# Designing a minibinder against Sphaerochaeta flavodoxin

The target was flavodoxin from Sphaerochaeta.

Target sequence: MDIAVVYYSLEGHTDFIARKIWEQTGAVPIRLFPKKEFPNDGFKKYFWCGKSSMFHEKPELSNEPLQLDTYDTIVVGTPTWAGSMTSPIRSFLAKENLKGKQVYLFACNSGGKDDKCFAQMSKYLEDNTLKGWASFNQPTEENFETMKGEFDRFCEAIQAGKQYP

Starting binder sequence: DEEALKEILSKFSPEERELFAVFLSYNAFDLSPEKAESFADAIFSFAEDPEAFMKEYGFDEEELEEFLKYAKALLKAFDKYKKKSGV

Predicted complex (target, then binder):
């Protein structure tokens, strides 16, 4: 089964989950890179990231063509910014116009609910089979054990091609 | 408008400033409580001295216009948050 994990990560939390999915399932990680990177320092980093998400911006991406035709299953991972997906993920979903895929979603949050984020993402995925989604609160190596049960069940569903939960 | 935003922010009570930081933690991704408080403090520093704010955080005039738009949107979202939390 050919599985790709398409994701964006700013603080490393989404990258951490994407790496764990790769380690457990072999799903190929594909990280998105906006052409104009967000600033790396303090207040301006969070300012521009939050603004871009709240205003539903779609920045240009610098990635090479992703060649997703060879993947039957796509996992899409995003931090939750201002109650929504990150702007690089919005650009990806809008541009790729995925069709005929089995799709799983995940979000990395700071403690808020991700329901609005997943609802907005699903609007780009109407021509696909949306198999479910998972939320992870600020995942790191240090706290991952607290969420490993849910993570394992998510990965098992992905590998089996089954709805999650 | 710069002056309208400054006036609105200057009227926040200490309790409202704390609640705003909590709101930011839940509505701005990947912010620990400490980072959310720092972010809130940075926004309130604008009300104290806009020129010092711009120098401290490296804003030019174009970036200031985008800051004003975002701050206005955050305040609108915060008002909804307050109503939902019963404040």
């Amino acid at each position: 089964m050919d599985i790709a994990v398409v994701y964006y990560s700013l603080e490393g939390h989404t990258d951490f989950i994407a790496r764990k999915i790769w380690e457990q399932t072999g799903a190929v990680p594909i990280r998105l890179f906006p052409k104009k990177e967000f600033p790396n320092d303090g207040f301006k980093k969070y300012f521009w990231c939050g603004k871009s998400s709240m205003f539903h911006e779609k920045p240009e991406l610098s990635n090479e063509p992703l060649q997703l035709d060879t993947y039957d299953t796509i996992v899409v991972g995003t931090p939750t910014w201002a109650g929504s997906m990150t702007s690089p993920i919005r650009s990806f979903l809008a541009k790729e116009n995925l069709k005929g895929k089995q799709v799983y979603l995940f979000a990395c949050n700071s403690g808020g609910k991700d329901d609005k984020c997943f609802a907005q993402m699903s609007k780009y995925l109407e021509d696909n089979t949306l198999k479910g989604w998972a939320s992870f609160n600020q995942p790191t190596e240090e706290n991952f054990e607290t969420m490993k049960g849910e993570f394992d069940r998510f990965c098992e569903a992905i590998q089996a091609g089954k709805q999650y939960p | 408008d710069e002056e309208a935003l400054k006036e609105i922010l200057s009227k926040f009570s200490p309790e409202e400033r704390e609640l705003f930081a909590v709101f930011l933690s839940y509505n701005a991704f990947d912010l620990s409580p400490e980072k959310a408080e720092s972010f809130a403090d940075a926004i309130f520093s604008f009300a104290e001295d806009p020129e010092a704010f711009m120098k401290e955080y490296g804003f030019d005039e174009e970036e200031l216009e985008e800051f004003l738009k975002y701050a206005k949107a955050l305040l609108k979202a915060f008002d909804k948050y307050k109503k939902k939390s019963g404040v």

All structures were computer models, and their effects on binding were predicted rather than measured.

## The target's aromatic helix

The first trial, Phe59Tyr, lowered predicted affinity. From a binder loop, Phe59 had packed against the target's Phe43, Lys44 and Phe47. Tyrosine adds only a hydroxyl, yet the variant could not be placed reliably on the target. This greasy site may have had no room or partner for a polar group.

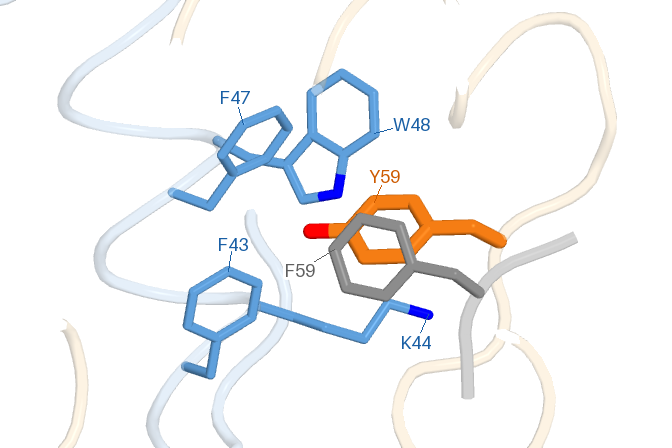
Phe59Tyr near target Phe43, Lys44, Phe47 and Trp48, with the old side chain in gray, the new one in orange and target residues in blue. Here and below, any dashes link polar atoms that lie close in one sampled model; some don't hold up in repeat predictions, and the text doesn't count them.

Phe59Tyr + Ala73Lys scored far below the starting design. Ala73, in the binder's fifth helix, had rested against target Phe55. The binding arrangement was again uncertain, but the larger loss suggested that a long, charged lysine there added a penalty to that of the tyrosine. The starting sequence remained the working design.

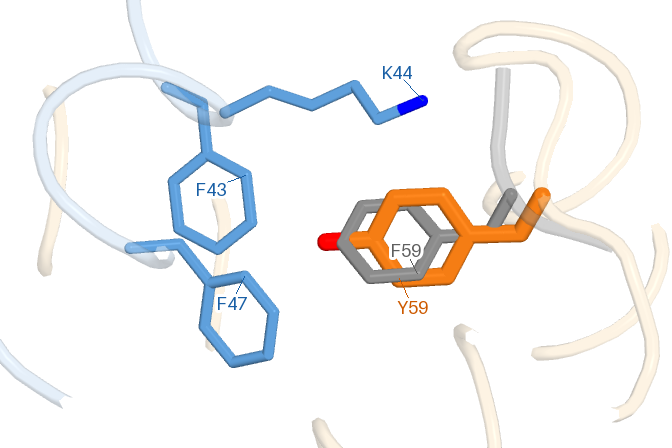
Phe59Tyr, overlaid on the earlier design's pose, with target Phe43, Lys44 and Phe47.

## Around the target's Trp81 loop and Met54

With Ala28Tyr, the modelled interaction got stronger. The alanine, in the binder's second helix, had only grazed target Ala82. Tyrosine packed against both Ala82 and Met54 of the target, and its backbone hydrogen-bonded to the backbone of Ala82. The ring probably filled space that a methyl group had left empty. This change entered the working design.

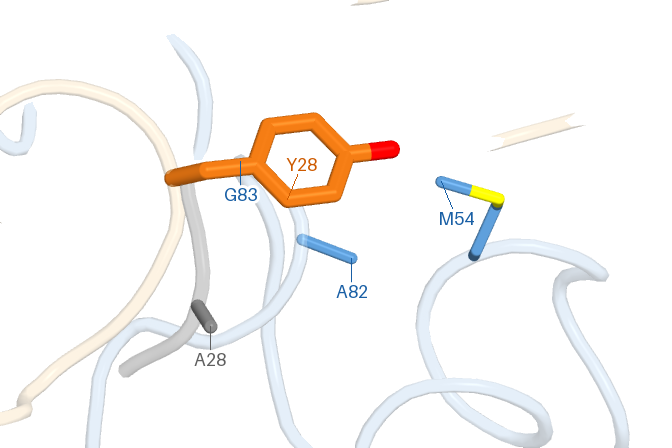
Ala28Tyr, with the old binder overlaid on the new pose, beside target Met54, Ala82 and Gly83.

Phe29Trp + Ile43Phe was predicted to diminish binding. In the binder loop after the second helix, Phe29 had packed on target Trp81 and made a backbone hydrogen bond to Ser110. Tryptophan kept Trp81 and reached Thr80, but the bond disappeared, as did one from binder Ser25 to the same serine. Binder position 43, in the third helix, touched the target's Phe43 before and after. Extra bulk may have displaced the loop, though neither change was tested alone.

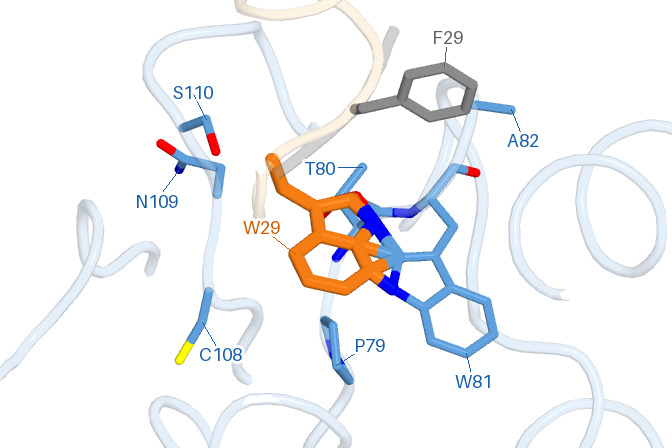
Phe29Trp among target residues including Thr80, Trp81 and Ser110.

Glu66Gln + Tyr70Phe, both in the binder's fifth helix, scored above the working design and was carried forward. Glutamine kept the glutamate's packing on target Trp48 and Lys51, while a hydrogen bond replaced the salt bridge to Lys51. Phenylalanine met the same target residues as tyrosine: Phe47, Gly50, Lys51 and Met54. Shedding a hydroxyl could have made the ring easier to bury, but the gain belonged to the pair.

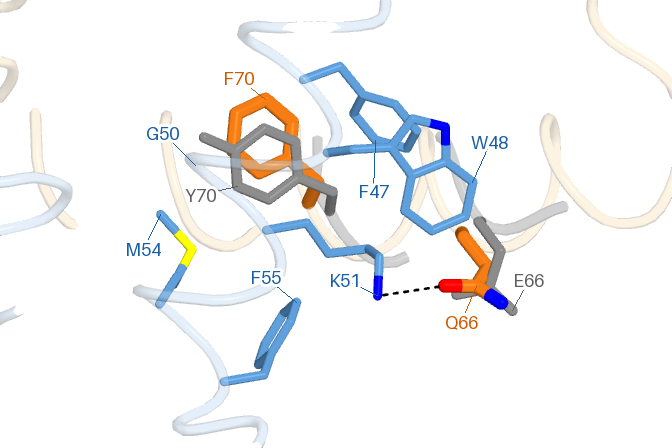
Tyr70Phe and Glu66Gln with target Phe47, Trp48, Gly50, Lys51, Met54 and Phe55.

Predicted affinity was lower with Asp30Ser. This binder loop aspartate had hydrogen-bonded to target His13, packed against Pro79, Cys108 and Asn109, and paired its backbone with that of Thr80. Serine kept Asn109 and formed bonds with Thr80 and Ser110, but lost His13, Pro79 and Cys108. Binder Phe29 also lost its bond to target Ser110. The shorter, neutral side chain apparently could not span the site as the carboxylate had.

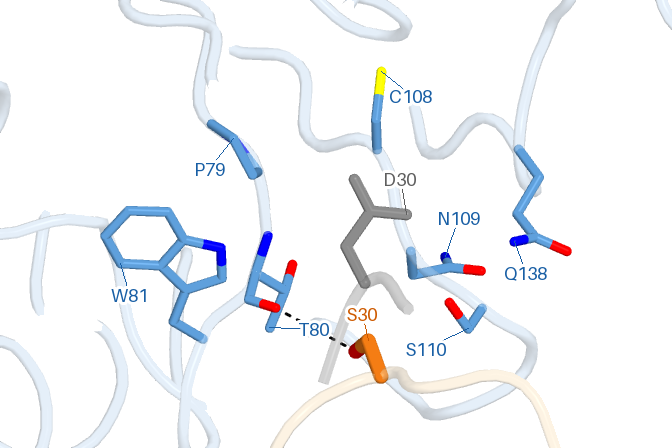
Asp30Ser among target residues including Pro79, Thr80, Cys108, Asn109 and Ser110.

## Contacts with the target's Phe43, Lys44 and Met54

Phe53Gln + Leu74Asp made the modelled interaction much weaker. Phe53, in the binder's fourth helix, had packed on target Phe43, and Leu74, in the fifth, on target Met54. Glutamine made no lasting contact, and aspartate scarcely reached the methionine. Binder Tyr26 and Tyr28 also lost their backbone bonds to the target, although binder Asn27 gained one. Both changes removed nonpolar surface that had covered a nonpolar partner, the likely source of the loss.

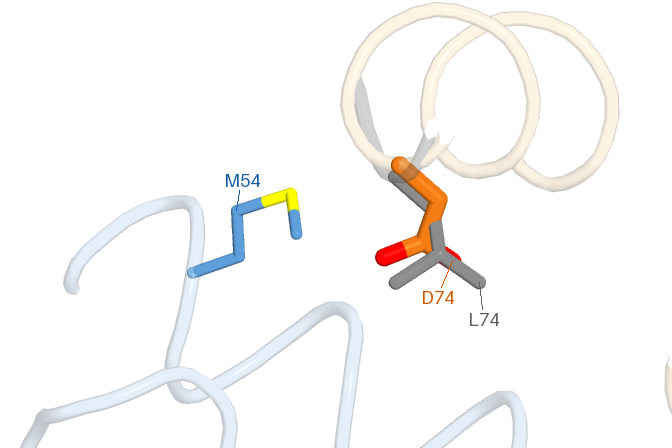
Leu74Asp beside target Met54.

Leu31Ile + Phe59Glu also scored far below the working design. In the binder loop, isoleucine preserved the leucine's packing on target Tyr46 and Trp81, with further contacts to Glu11, Ser110 and Gln138. Glutamate traded the ring's packing for a salt bridge to target Lys44, while binder Gly58 and Glu63 lost their bonds to that lysine. The contacts cast more suspicion on position 59, without isolating it.

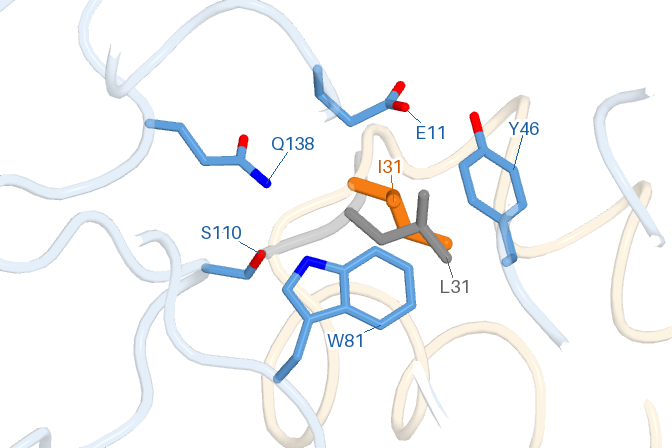
Leu31Ile with target Glu11, Tyr46, Trp81, Ser110 and Gln138.

The single change Phe59Asp sharply lowered predicted affinity. Aspartate likewise formed a salt bridge with target Lys44 and gave up the packing on Phe43 and Phe47. Some contacts of binder Phe29 and Asp30 disappeared too. Together with the tyrosine and glutamate variants, this suggested that the position needed a wholly nonpolar side chain more than a partner for the nearby charge.

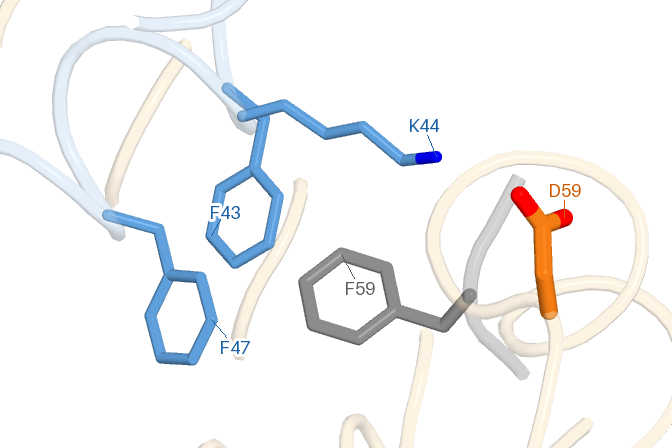
Phe59Asp with target Phe43, Lys44 and Phe47.

Asp30Val + Leu74Arg was predicted to diminish binding greatly. No dependable arrangement emerged, so the new contacts were unknown. Valine has no side-chain group to hydrogen-bond with target His13, and arginine put a charge where leucine had covered target Met54. Either could have contributed, and the working design stayed as it was.

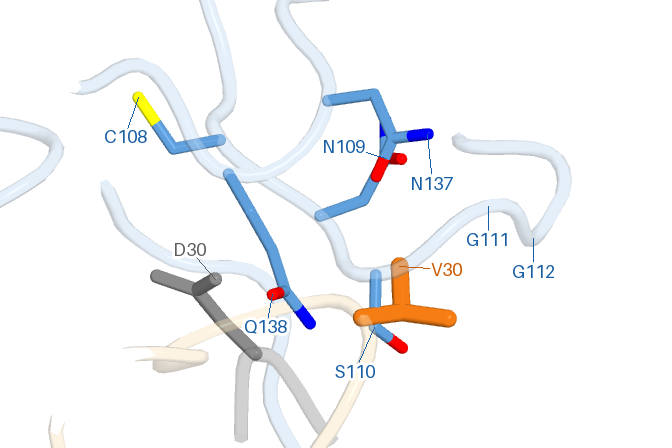
Asp30Val, overlaid on the earlier design's pose, near target Cys108, Asn109, Ser110 and Gln138.

## The binder's third helix and its neighbours

Ala42Gly + Ser85Asn was predicted to boost binding, and both changes joined the working design. In the binder's third helix, Ala42 had packed on target Phe43, which glycine only brushed. Position 85, near the binder's C-terminus, made no persistent target contact with either side chain. Binder Lys69 gained packing on target Phe55, while binder Glu63 and Gln66 lost theirs on Trp48. These contacts did not explain the improvement.

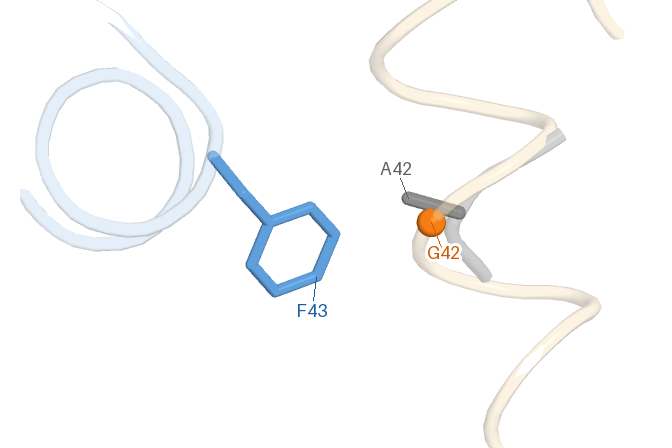
Ala42Gly beside target Phe43.

Leu31Val + Ser38Ala gave a weaker modelled interaction. Valine retained target Glu11 and Tyr46 but no longer reached Trp81, and the neighbouring binder residues Phe29 and Asp30 lost packing on target Ala82 and Pro79. Binder position 38, in the third helix, had no steady target contact either way. Shortening the leucine may have loosened the loop, outweighing the contacts regained at target Trp48 and Lys51.

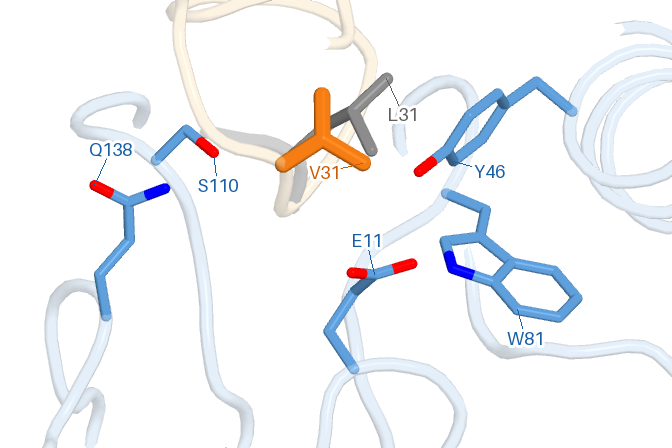
Leu31Val with target Glu11, Tyr46, Trp81, Ser110 and Gln138.

Predicted affinity also fell with Lys35Arg + Tyr57Glu. In the binder's third helix, arginine maintained the lysine's salt bridge to target Glu11 but lost its packing on Tyr46. In the fourth helix, glutamate still touched target Phe43, though a carboxylate is generally a poorer neighbour for that ring than tyrosine. The two effects could not be separated.

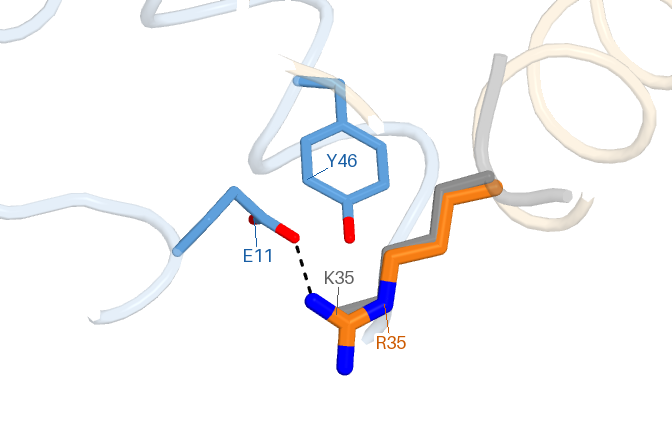
Lys35Arg with target Glu11 and Tyr46.

## The target's Trp81 and Ser110 loops and the adjoining helix

Phe29Asn scored far below the working design. The binder's phenylalanine had by now packed against target Gly50, Trp81 and Ala82. Asparagine lay against Thr80 and Asn109 instead, making backbone bonds with Thr80 and Ser110. Binder Asn27 gained backbone bonds to the target, but Tyr28 lost its packing on target Met54 and its bond to Ala82. The new hydrogen bonds apparently could not repay the loss of a buried ring.

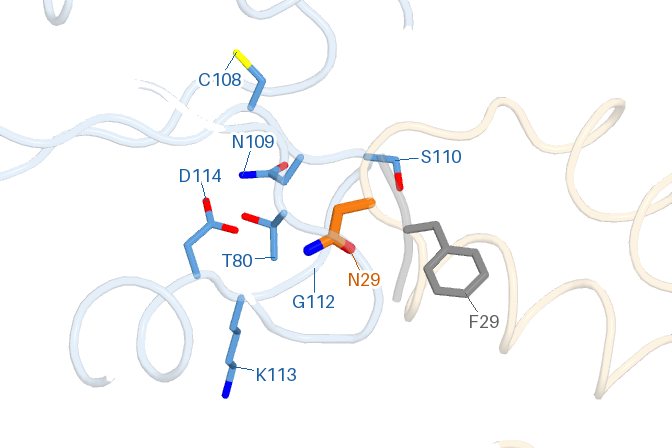
Phe29Asn among target residues including Thr80, Asn109 and Ser110.

With Leu31Phe + Phe70Gln, the modelled interaction became much weaker. Phenylalanine at binder position 31 kept only target Tyr46, losing Glu11, Trp81 and Gln138. Glutamine at binder position 70 kept target Phe47 and Lys51 and reached Phe55, but left Gly50 and Met54. The binder shifted on the target, and its Tyr28 and Phe29 came off target Ala82. Crowding in the loop, poorer nonpolar packing from the helix, or both may have been responsible.

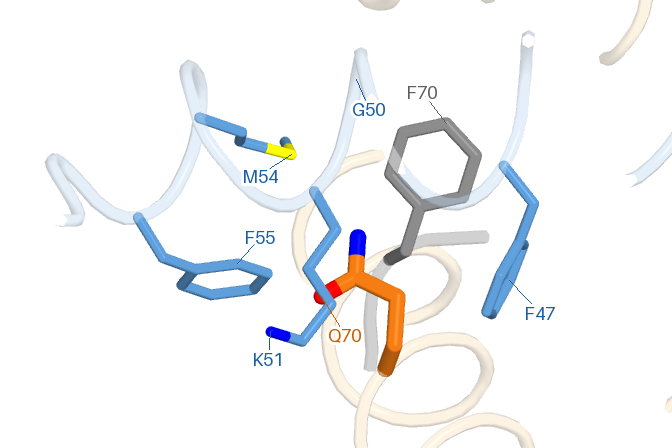
Phe70Gln with target Phe47, Gly50, Lys51, Met54 and Phe55.

Asn27Phe + Phe29Asn lowered predicted affinity, though less than Phe29Asn alone. Asn27, in the binder's second helix, had just skimmed target Gly112. Its replacement packed on target Met54 and Ala82 and made backbone bonds with Ala82 and Gly83, while binder Tyr28 moved toward target Tyr46 and Gly50. Asn29 bonded to target Ser110, Gly112 and Asp114 but again left Trp81 uncovered. The added ring seemed to compensate only partly for the missing one.

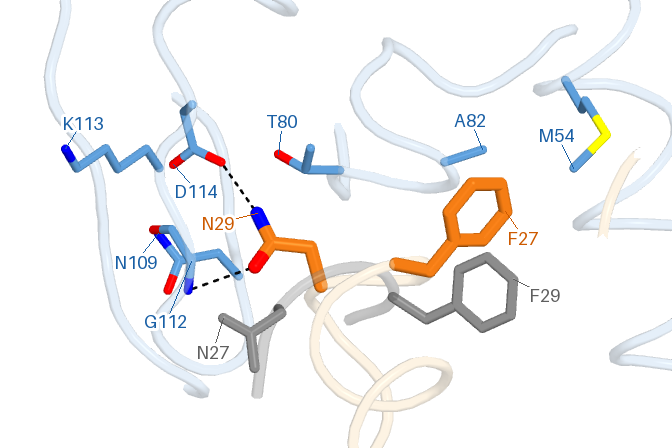
Phe29Asn and Asn27Phe among target residues including Met54, Thr80, Ala82, Asn109, Gly112 and Asp114.

## What the target wants from a binder

The best design carried Ala28Tyr + Ala42Gly + Glu66Gln + Tyr70Phe + Ser85Asn. Its predicted affinity was far higher than that of the start, and its interface was modelled with confidence.

Final binder sequence: DEEALKEILSKFSPEERELFAVFLSYNYFDLSPEKAESFADGIFSFAEDPEAFMKEYGFDEEELEQFLKFAKALLKAFDKYKKKNGV

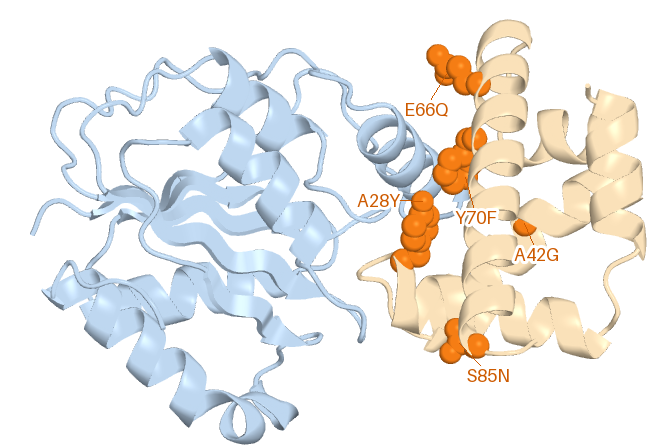
The final complex, with the target in pale blue, the binder in pale orange and side chains that differ from the start as orange spheres.

The predictions favored broad nonpolar coverage of the target's aromatic helix. Binder Phe39, Ile43, Phe53, Tyr57, Phe59 and Phe67 surrounded target Phe43, while binder Phe70, Ala73 and Leu74 covered target Met54. Position 59 did best as phenylalanine, and Phe70 was favored in combination with a neutral Gln66.

At the target's loops, the models preferred Tyr28 on the binder to bridge target Met54 and Ala82, Phe29 to cover Trp81, and the medium-sized Leu31 to reach both Tyr46 and Trp81. The polar anchors were binder Asp30 with target His13, binder Lys35 with target Glu11, binder Glu63 with target Lys44, and backbone bonds to target Thr80, Ala82, Ser110 and Gly112.

The predictions argued against polar or charged replacements at binder positions 29 and 59 and against giving up Asp30. On evidence from paired changes only, they also disfavored charge at 73 or 74, glutamine at 53 or 70, and resizing Leu31. Wherever a salt bridge or extra hydrogen bonds came at the cost of a well-packed ring, predicted affinity was lower.